Biochemist: The target is an exonuclease from Bacillota: MNYVVIDLEMCKVPKMYRNKMYKYATEIIEIGTVLLNEDFRQIATLRQYVHPEYGVLDHYISNLTGIQNVQIKNAPLLEEALKHLTNWLGDREYKIFAWSECDFAQLRREIKSKQIEDE

The starting minibinder is: NSPISVVEFSPAGSPPSSALSSFRGLDGRPYKEGGIDVYYIDISSREALEEFLSFLRQLDEELEGTELERLRRKTQRMIRRVERELRKFQ

Structural biologist: Every binding outcome here, like every structure, comes from prediction rather than measurement.

Biochemist: The first design makes the binder edits Phe9Leu and Leu71Asn. Phe9 touches target Ile96 and Phe104, and Leu71 touches target Val5 and Asp7. What happens?

Structural biologist: Predicted binding is about the same, so the start remains the parent sequence. The binder shifts and Leu9 disengages, but its Ile4 takes over those contacts and Asn71 hydrogen-bonds to target Trp99, perhaps compensating.

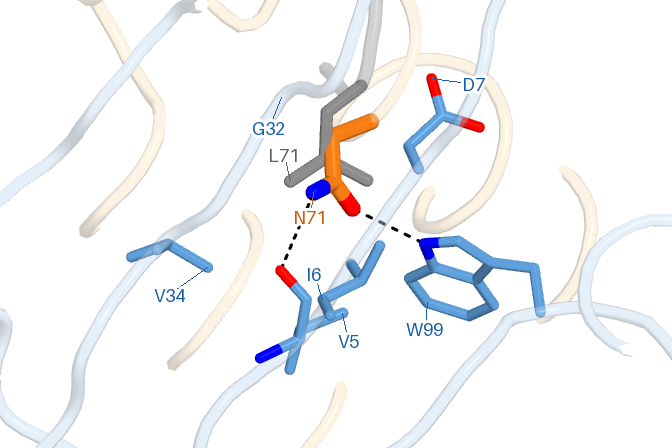
Leu71Asn, with the old side chain gray, the new one orange, and target residues including Val5, Asp7 and Trp99 blue. Throughout, dashed lines are the polar contacts of just the one model drawn; the description keeps to bonds found in a majority of the models.

Biochemist: What about Ser14Phe and Gly28Val, in the loops? Ser14 grazes target Lys95, and Gly28 has no regular partner.

Structural biologist: The modelled interaction hardly changes, and neither edit is kept. Neither new side chain settles against the target, which probably explains it.

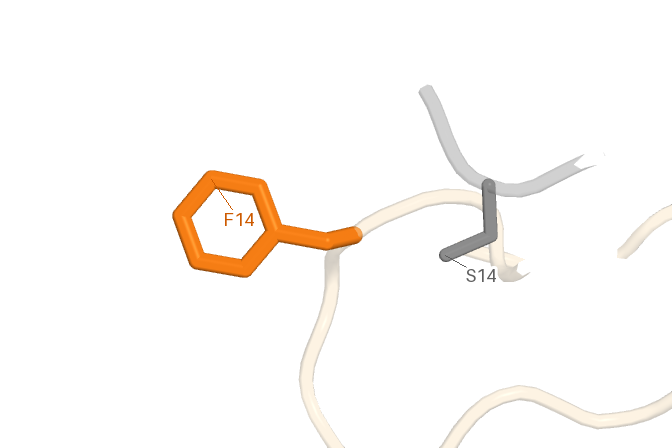
Ser14Phe, with the old binder overlaid on the new pose and no target residue near enough to draw.

Biochemist: And Glu8Phe with Arg70Lys? Glu8 lies against target Lys95 and Phe97, while Arg70, in the second helix, salt-bridges target Glu30.

Structural biologist: Expected binding stays level, and the parent sequence stands. Phe8 loses contact, but Lys70 preserves the bridge, so lysine seems an adequate substitute.

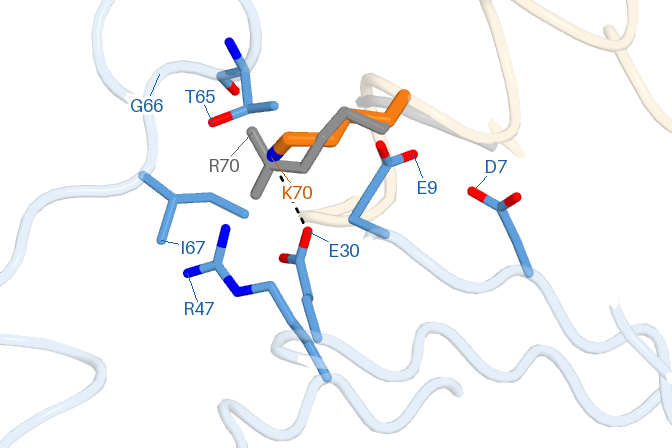
Arg70Lys among target Glu9, Glu30, Thr65 and Ile67.

Biochemist: Next, Glu8Met comes with Leu68Gln. Leu68, between the helices, nestles among target Gly32, Val34, Thr45 and Arg47.

Structural biologist: This design is predicted to bind worse. Met8 keeps its neighbors without the salt bridge to target Lys95. Gln68 hydrogen-bonds to the target's Thr33 backbone, but its loop loses contacts, suggesting leucine fits better.

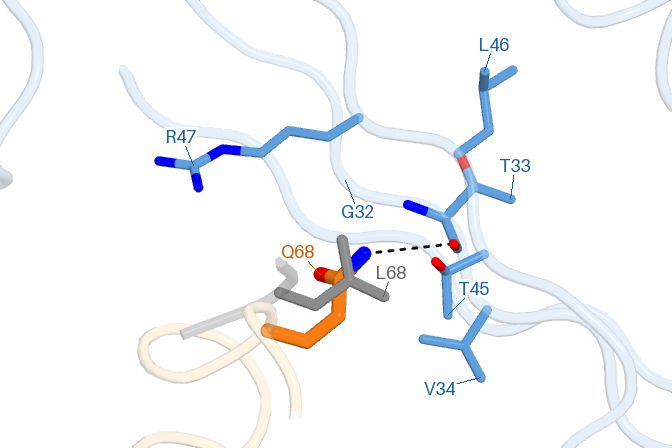
Leu68Gln beside target Thr33, Val34, Thr45 and Arg47.

Biochemist: How about Tyr40Leu and Arg70Met? Tyr40, on the third strand, touches target Glu101, and Arg70 holds target Glu30 and Thr65.

Structural biologist: There is no real predicted change, so neither is adopted. Leu40 still meets Glu101, while Met70 retains only target Glu9. New contacts from binder Tyr31 to target Phe104 and Arg108 may offset the loss.

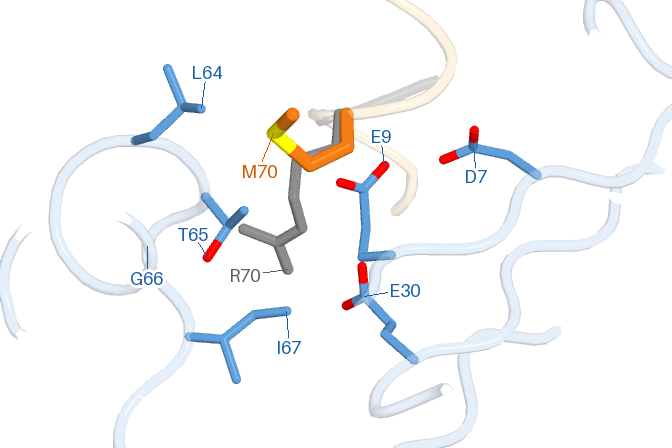
Arg70Met near target Glu9, Glu30 and Thr65.

Biochemist: Now take Ala19Met and Lys74Glu. Ala19 touches target Tyr3 and Phe40, and Lys74 salt-bridges target Asp7 and Glu9.

Structural biologist: Modelled binding roughly matches the parent sequence, which stays. Glu74 loses the bridges, but Met19 adds target Phe97 and binder Arg70 switches to Asp7, possibly cushioning the charge reversal.

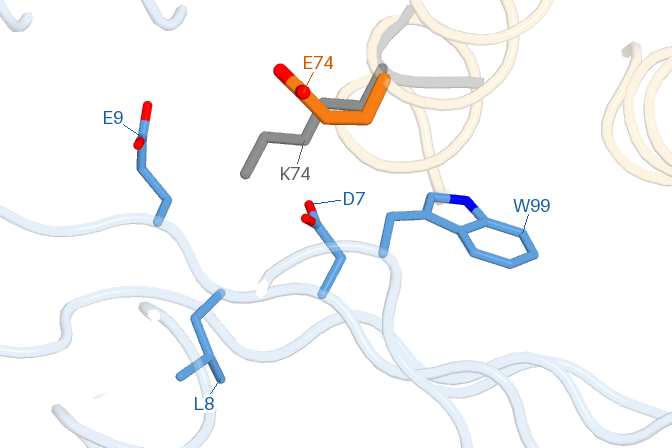
Lys74Glu with target Asp7, Leu8, Glu9 and Trp99.

Biochemist: What of Val7Leu, Glu8Arg, Phe55Met and Glu69Lys? Val7 pairs with the target's Ala98 backbone, the glutamates bridge to target Lys95 and Arg47, and Phe55 touches target Leu36, Phe40 and Trp99.

Structural biologist: Together they are expected to hurt. The binder shifts, Leu7 and Lys69 disengage, Arg8 turns to target Glu101, and Met55 keeps only Phe40. Disturbed strand pairing and charge matching may both contribute.

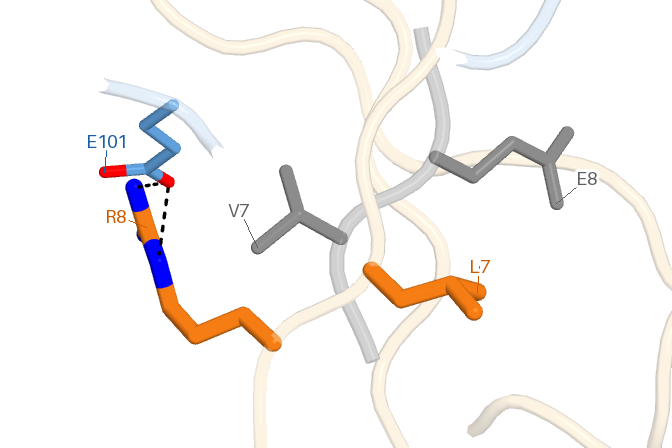
Val7Leu and Glu8Arg with target Glu101, the old binder overlaid on the new pose.

Biochemist: Another design combines Ser5Arg, Ser14Phe, Ile36Trp and Leu59Val. The serines skim target Trp99 and Lys95 respectively, Ile36 has no lasting contact, and Leu59 touches target Leu36 and Trp99.

Structural biologist: It is predicted to bind better and becomes the parent sequence. Trp36 reaches from the third strand to target Phe104 and Glu119, Phe14 meets target Glu93, Val59 meets target Val5, and Arg5 stays peripheral. The aromatic rings plausibly bury more surface, though no edit is isolated.

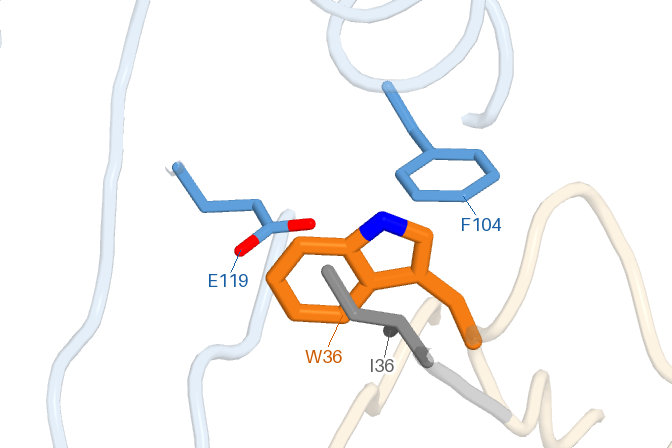
Ile36Trp with target Phe104 and Glu119.

Biochemist: From there, what do Phe55Glu and Leu56Phe do in the first helix? Both old residues touch target Trp99, and Phe55 also meets target Phe40 and Phe97.

Structural biologist: The modelled interaction gets weaker. Phe56 retains Trp99, but Glu55 only brushes Phe40. A carboxylate is probably costly to bury among those rings.

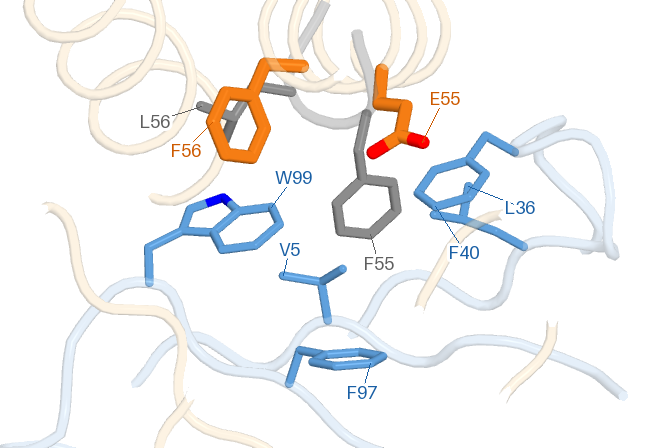
Phe55Glu and Leu56Phe beside target Phe40, Phe97 and Trp99.

Biochemist: And Arg5Ser, Glu8Phe, Gln58Leu and Glu67Pro? On the target, Arg5 grazes Trp99 and Glu101, Glu8 touches Lys95 and Phe97, Gln58 touches Phe40, and Glu67 hydrogen-bonds to Arg47.

Structural biologist: That combination is predicted to bind worse. The first three positions keep their neighbors, but Pro67 holds Arg47 only through its own backbone. Proline may suit this loop poorly, although the other edits could contribute.

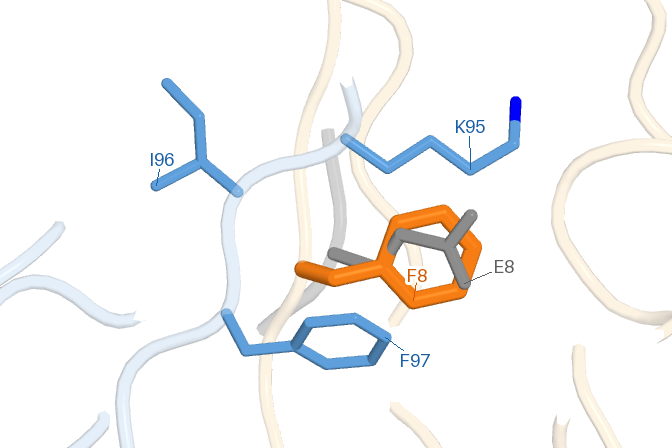
Glu8Phe alongside target Lys95, Ile96 and Phe97.

Biochemist: Next are Ala19Pro and Tyr40Ile. Here Ala19 touches target Phe40, and Tyr40 touches target Glu101.

Structural biologist: These are expected to help, and both enter the parent sequence. Pro19 rests against target Tyr3, Phe40 and Phe97, while Ile40 keeps Glu101. Methionine reaches the same rings in an earlier design without a net gain, so proline's rigidity may matter, or the accompanying edits may make the difference.

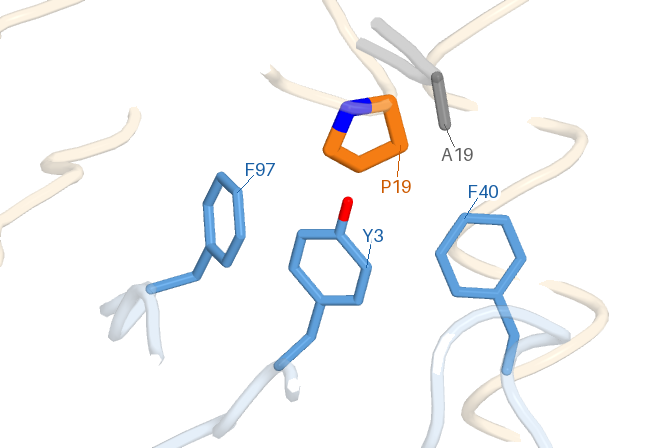
Ala19Pro with target Tyr3, Phe40 and Phe97.

Biochemist: Consider Phe9Glu, Pro15Leu, Glu33Asp and Leu63Ile. Their target partners are Ile96, Phe104 and Leu107 for Phe9; Met1, Glu93 and Lys95 for Pro15; Arg108 for Glu33; and Val34 for Leu63.

Structural biologist: Predicted binding weakens. The binder moves, and among the edited residues only Ile63 stays engaged. Putting a charge into Phe9's hydrophobic site is one plausible cause.

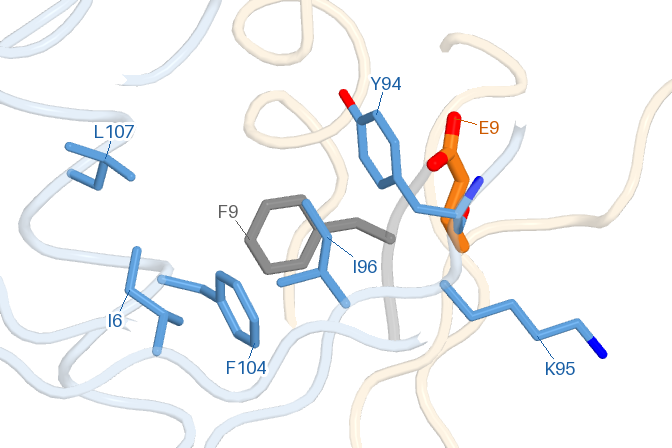
Phe9Glu near target Ile96, Phe104 and Leu107.

Biochemist: What about Phe14Asp and Phe55Trp? Phe14 lies on target Glu93 and Tyr94, and Phe55 on target Phe40, Phe97 and Trp99.

Structural biologist: The pair is expected to hurt. Trp55 keeps the same partners, whereas Asp14 lets go and nearby binder residues lose contacts. Repulsion from Glu93 may be responsible, though tryptophan's bulk could also count.

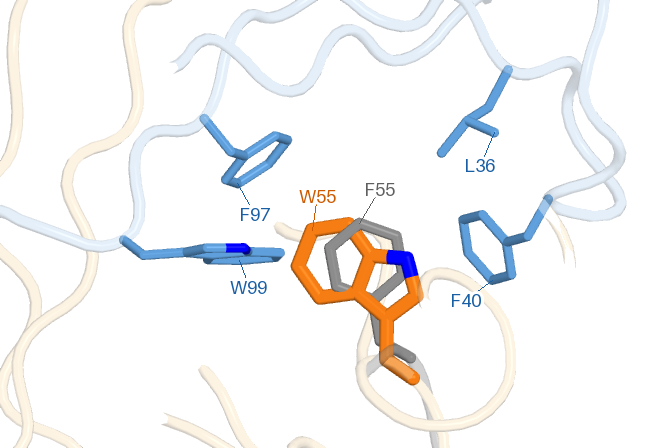
Phe55Trp among target Leu36, Phe40, Phe97 and Trp99.

Biochemist: And Glu62Leu with Thr75Leu? Glu62 touches target Leu36, salt-bridges Arg41 and hydrogen-bonds to the Gln42 backbone. Thr75 hydrogen-bonds to target Trp99.

Structural biologist: The modelled interaction gets much weaker. The leucines still touch Arg41, Gln42 and Trp99, but their side chains cannot make those polar bonds, which likely explains the drop.

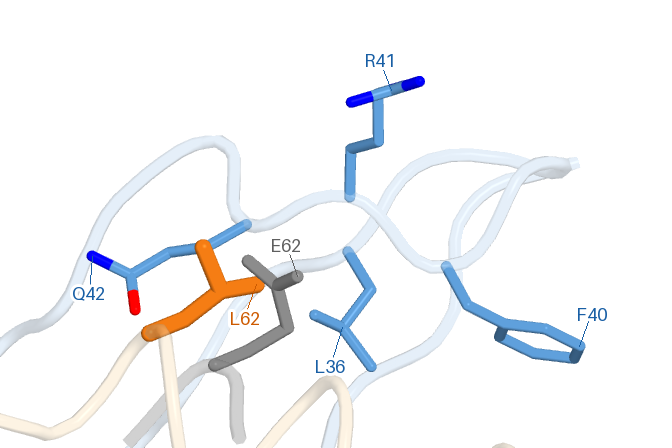
Glu62Leu beside target Leu36, Arg41 and Gln42.

Biochemist: How do Tyr31Trp and Leu56Met fare? Tyr31, on the second strand, only skims target Phe104 and Arg108, and Leu56 touches target Trp99.

Structural biologist: This design is predicted to bind far worse. Trp31 engages both neighbors and Met56 keeps Trp99. Some contacts with target Tyr94 and Lys95 disappear, but the contacts don't readily explain so large a loss.

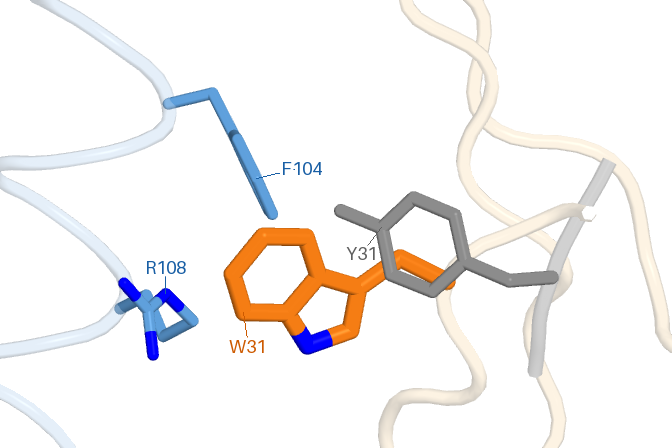
Tyr31Trp with target Phe104 and Arg108.

Biochemist: Now take Phe14Val and Glu62Pro. Phe14 contacts target Glu93 and Tyr94, and Glu62 contacts target Leu36, Arg41 and Gln42.

Structural biologist: They are expected to hurt badly. Val14 moves to target Lys95, and Pro62 retains only Gln42. The Arg41 salt bridge is again gone, and proline may also distort the first helix.

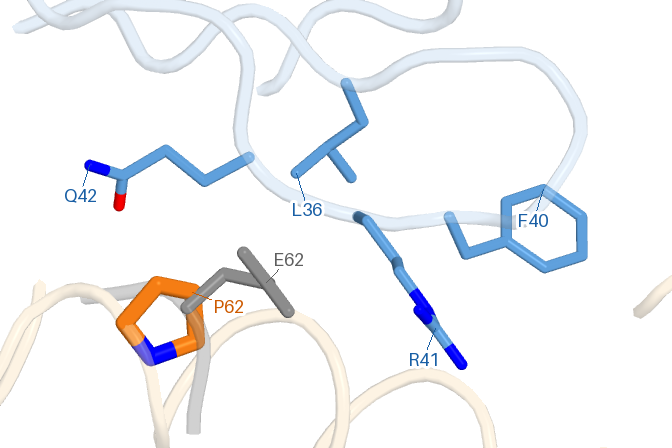
Glu62Pro near target Leu36, Arg41 and Gln42.

Biochemist: What if Phe14Ser and Pro19Ala restore the starting residues? Phe14 has those same partners, and Pro19 touches target Tyr3, Phe40 and Phe97.

Structural biologist: The prediction is weaker binding. Ser14 scarcely reaches target Glu93, and Ala19 keeps only Phe40. The smaller side chains probably leave this loop covering too little surface.

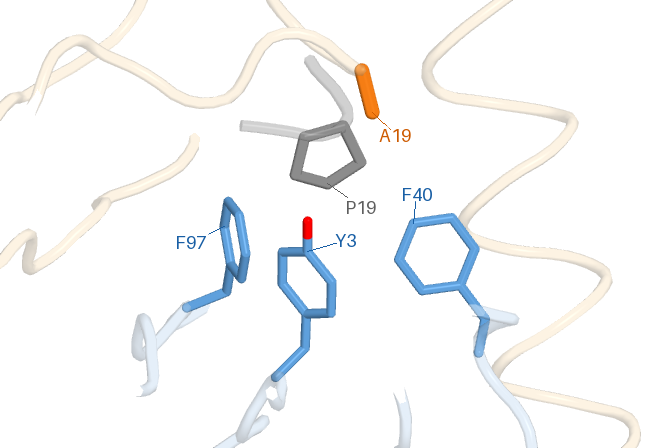
Pro19Ala beside target Tyr3, Phe40 and Phe97.

Biochemist: And Glu33Asp with Tyr39Arg? Glu33 salt-bridges target Arg108, while Tyr39 has no consistent target partner.

Structural biologist: The modelled interaction gets stronger, making this the parent sequence. Asp33 bridges to both target Arg108 and Lys112, and the binder's Gly35 backbone bonds to target Asp118. The shorter acid may let this region sit closer, though Arg39, still without a partner, could act indirectly.

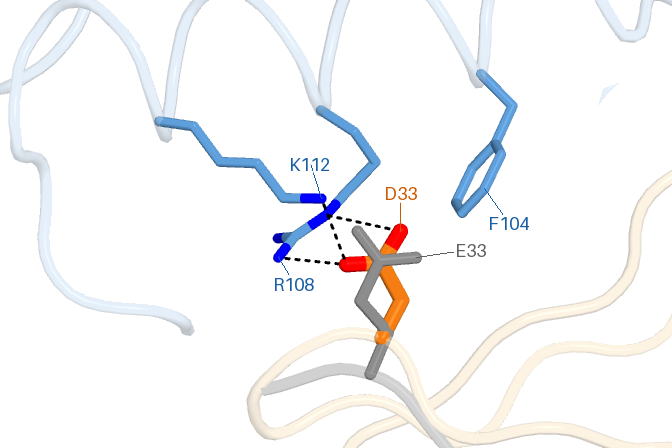
Glu33Asp with target Phe104, Arg108 and Lys112.

Biochemist: What about Ser10Ala, Pro19Ala, Asp33Glu and Trp36Ile? On the target, Ser10 touches Lys95, Pro19 touches Phe40 and Phe97, Asp33 holds those bridges, and Trp36 spans Phe104, Leu107, Arg108, Ile111 and Asp118.

Structural biologist: That design is predicted to bind much worse. Ala10 keeps Lys95, but Ala19 loses Phe97, Glu33 forms neither bridge, and Ile36 merely grazes target Glu119. A looser hold on the target helix around Arg108 is a likely cause.

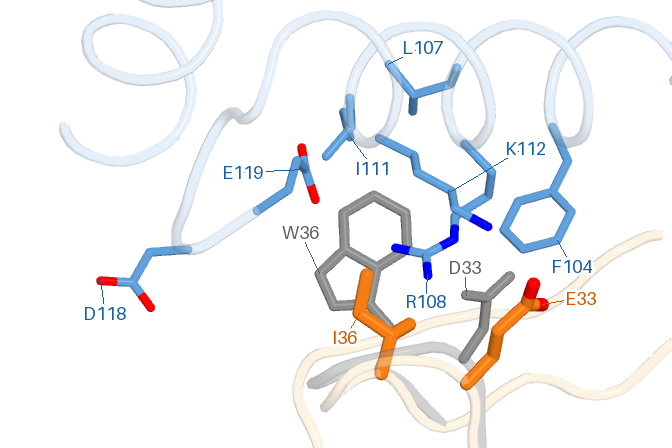
Trp36Ile and Asp33Glu near target Phe104, Leu107, Arg108, Ile111 and Lys112.

Biochemist: Which design is best overall?

Structural biologist: The one carrying Ser5Arg, Ser14Phe, Ala19Pro, Glu33Asp, Ile36Trp, Tyr39Arg, Tyr40Ile and Leu59Val, which is predicted to bind far better than the start: NSPIRVVEFSPAGFPPSSPLSSFRGLDGRPYKDGGWDVRIIDISSREALEEFLSFLRQVDEELEGTELERLRRKTQRMIRRVERELRKFQ

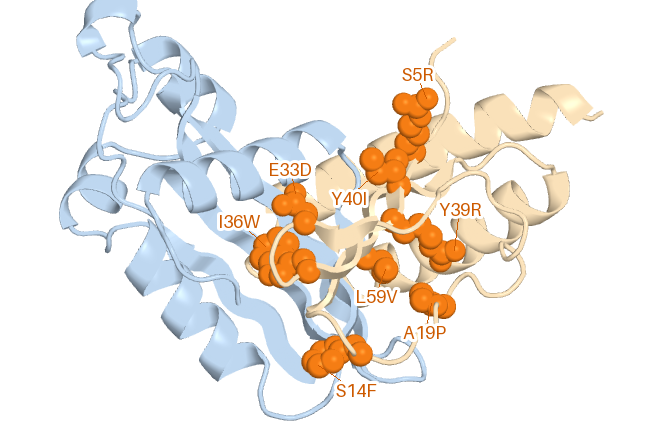
The final complex, with the target pale blue, the binder pale orange, and side chains that differ from the start as orange spheres.

Biochemist: So what does this target want from a binder?

Structural biologist: The edits come in groups, so individual preferences are inferences. The predictions favor a binder strand paired with the target's Ile96 and Ala98 backbone, with hydrophobic coverage on either side. Binder Phe9 and Trp36 cover target Phe104 and Leu107, while binder Pro19 and Phe55 share the aromatic patch of target Phe40, Phe97 and Trp99. Farther out, binder Phe14 lies on target Tyr94, and binder Leu68 on target Val34.

They also favor well-placed acids: binder Asp33 for target Arg108 and Lys112, and binder Glu62 for target Arg41. Binder positions 70, 71 and 74 appear more forgiving. The predictions argue against acids at binder positions 9, 14 and 55, leucine or proline at 62, glutamine at 68, and smaller side chains at 14, 19 and 36.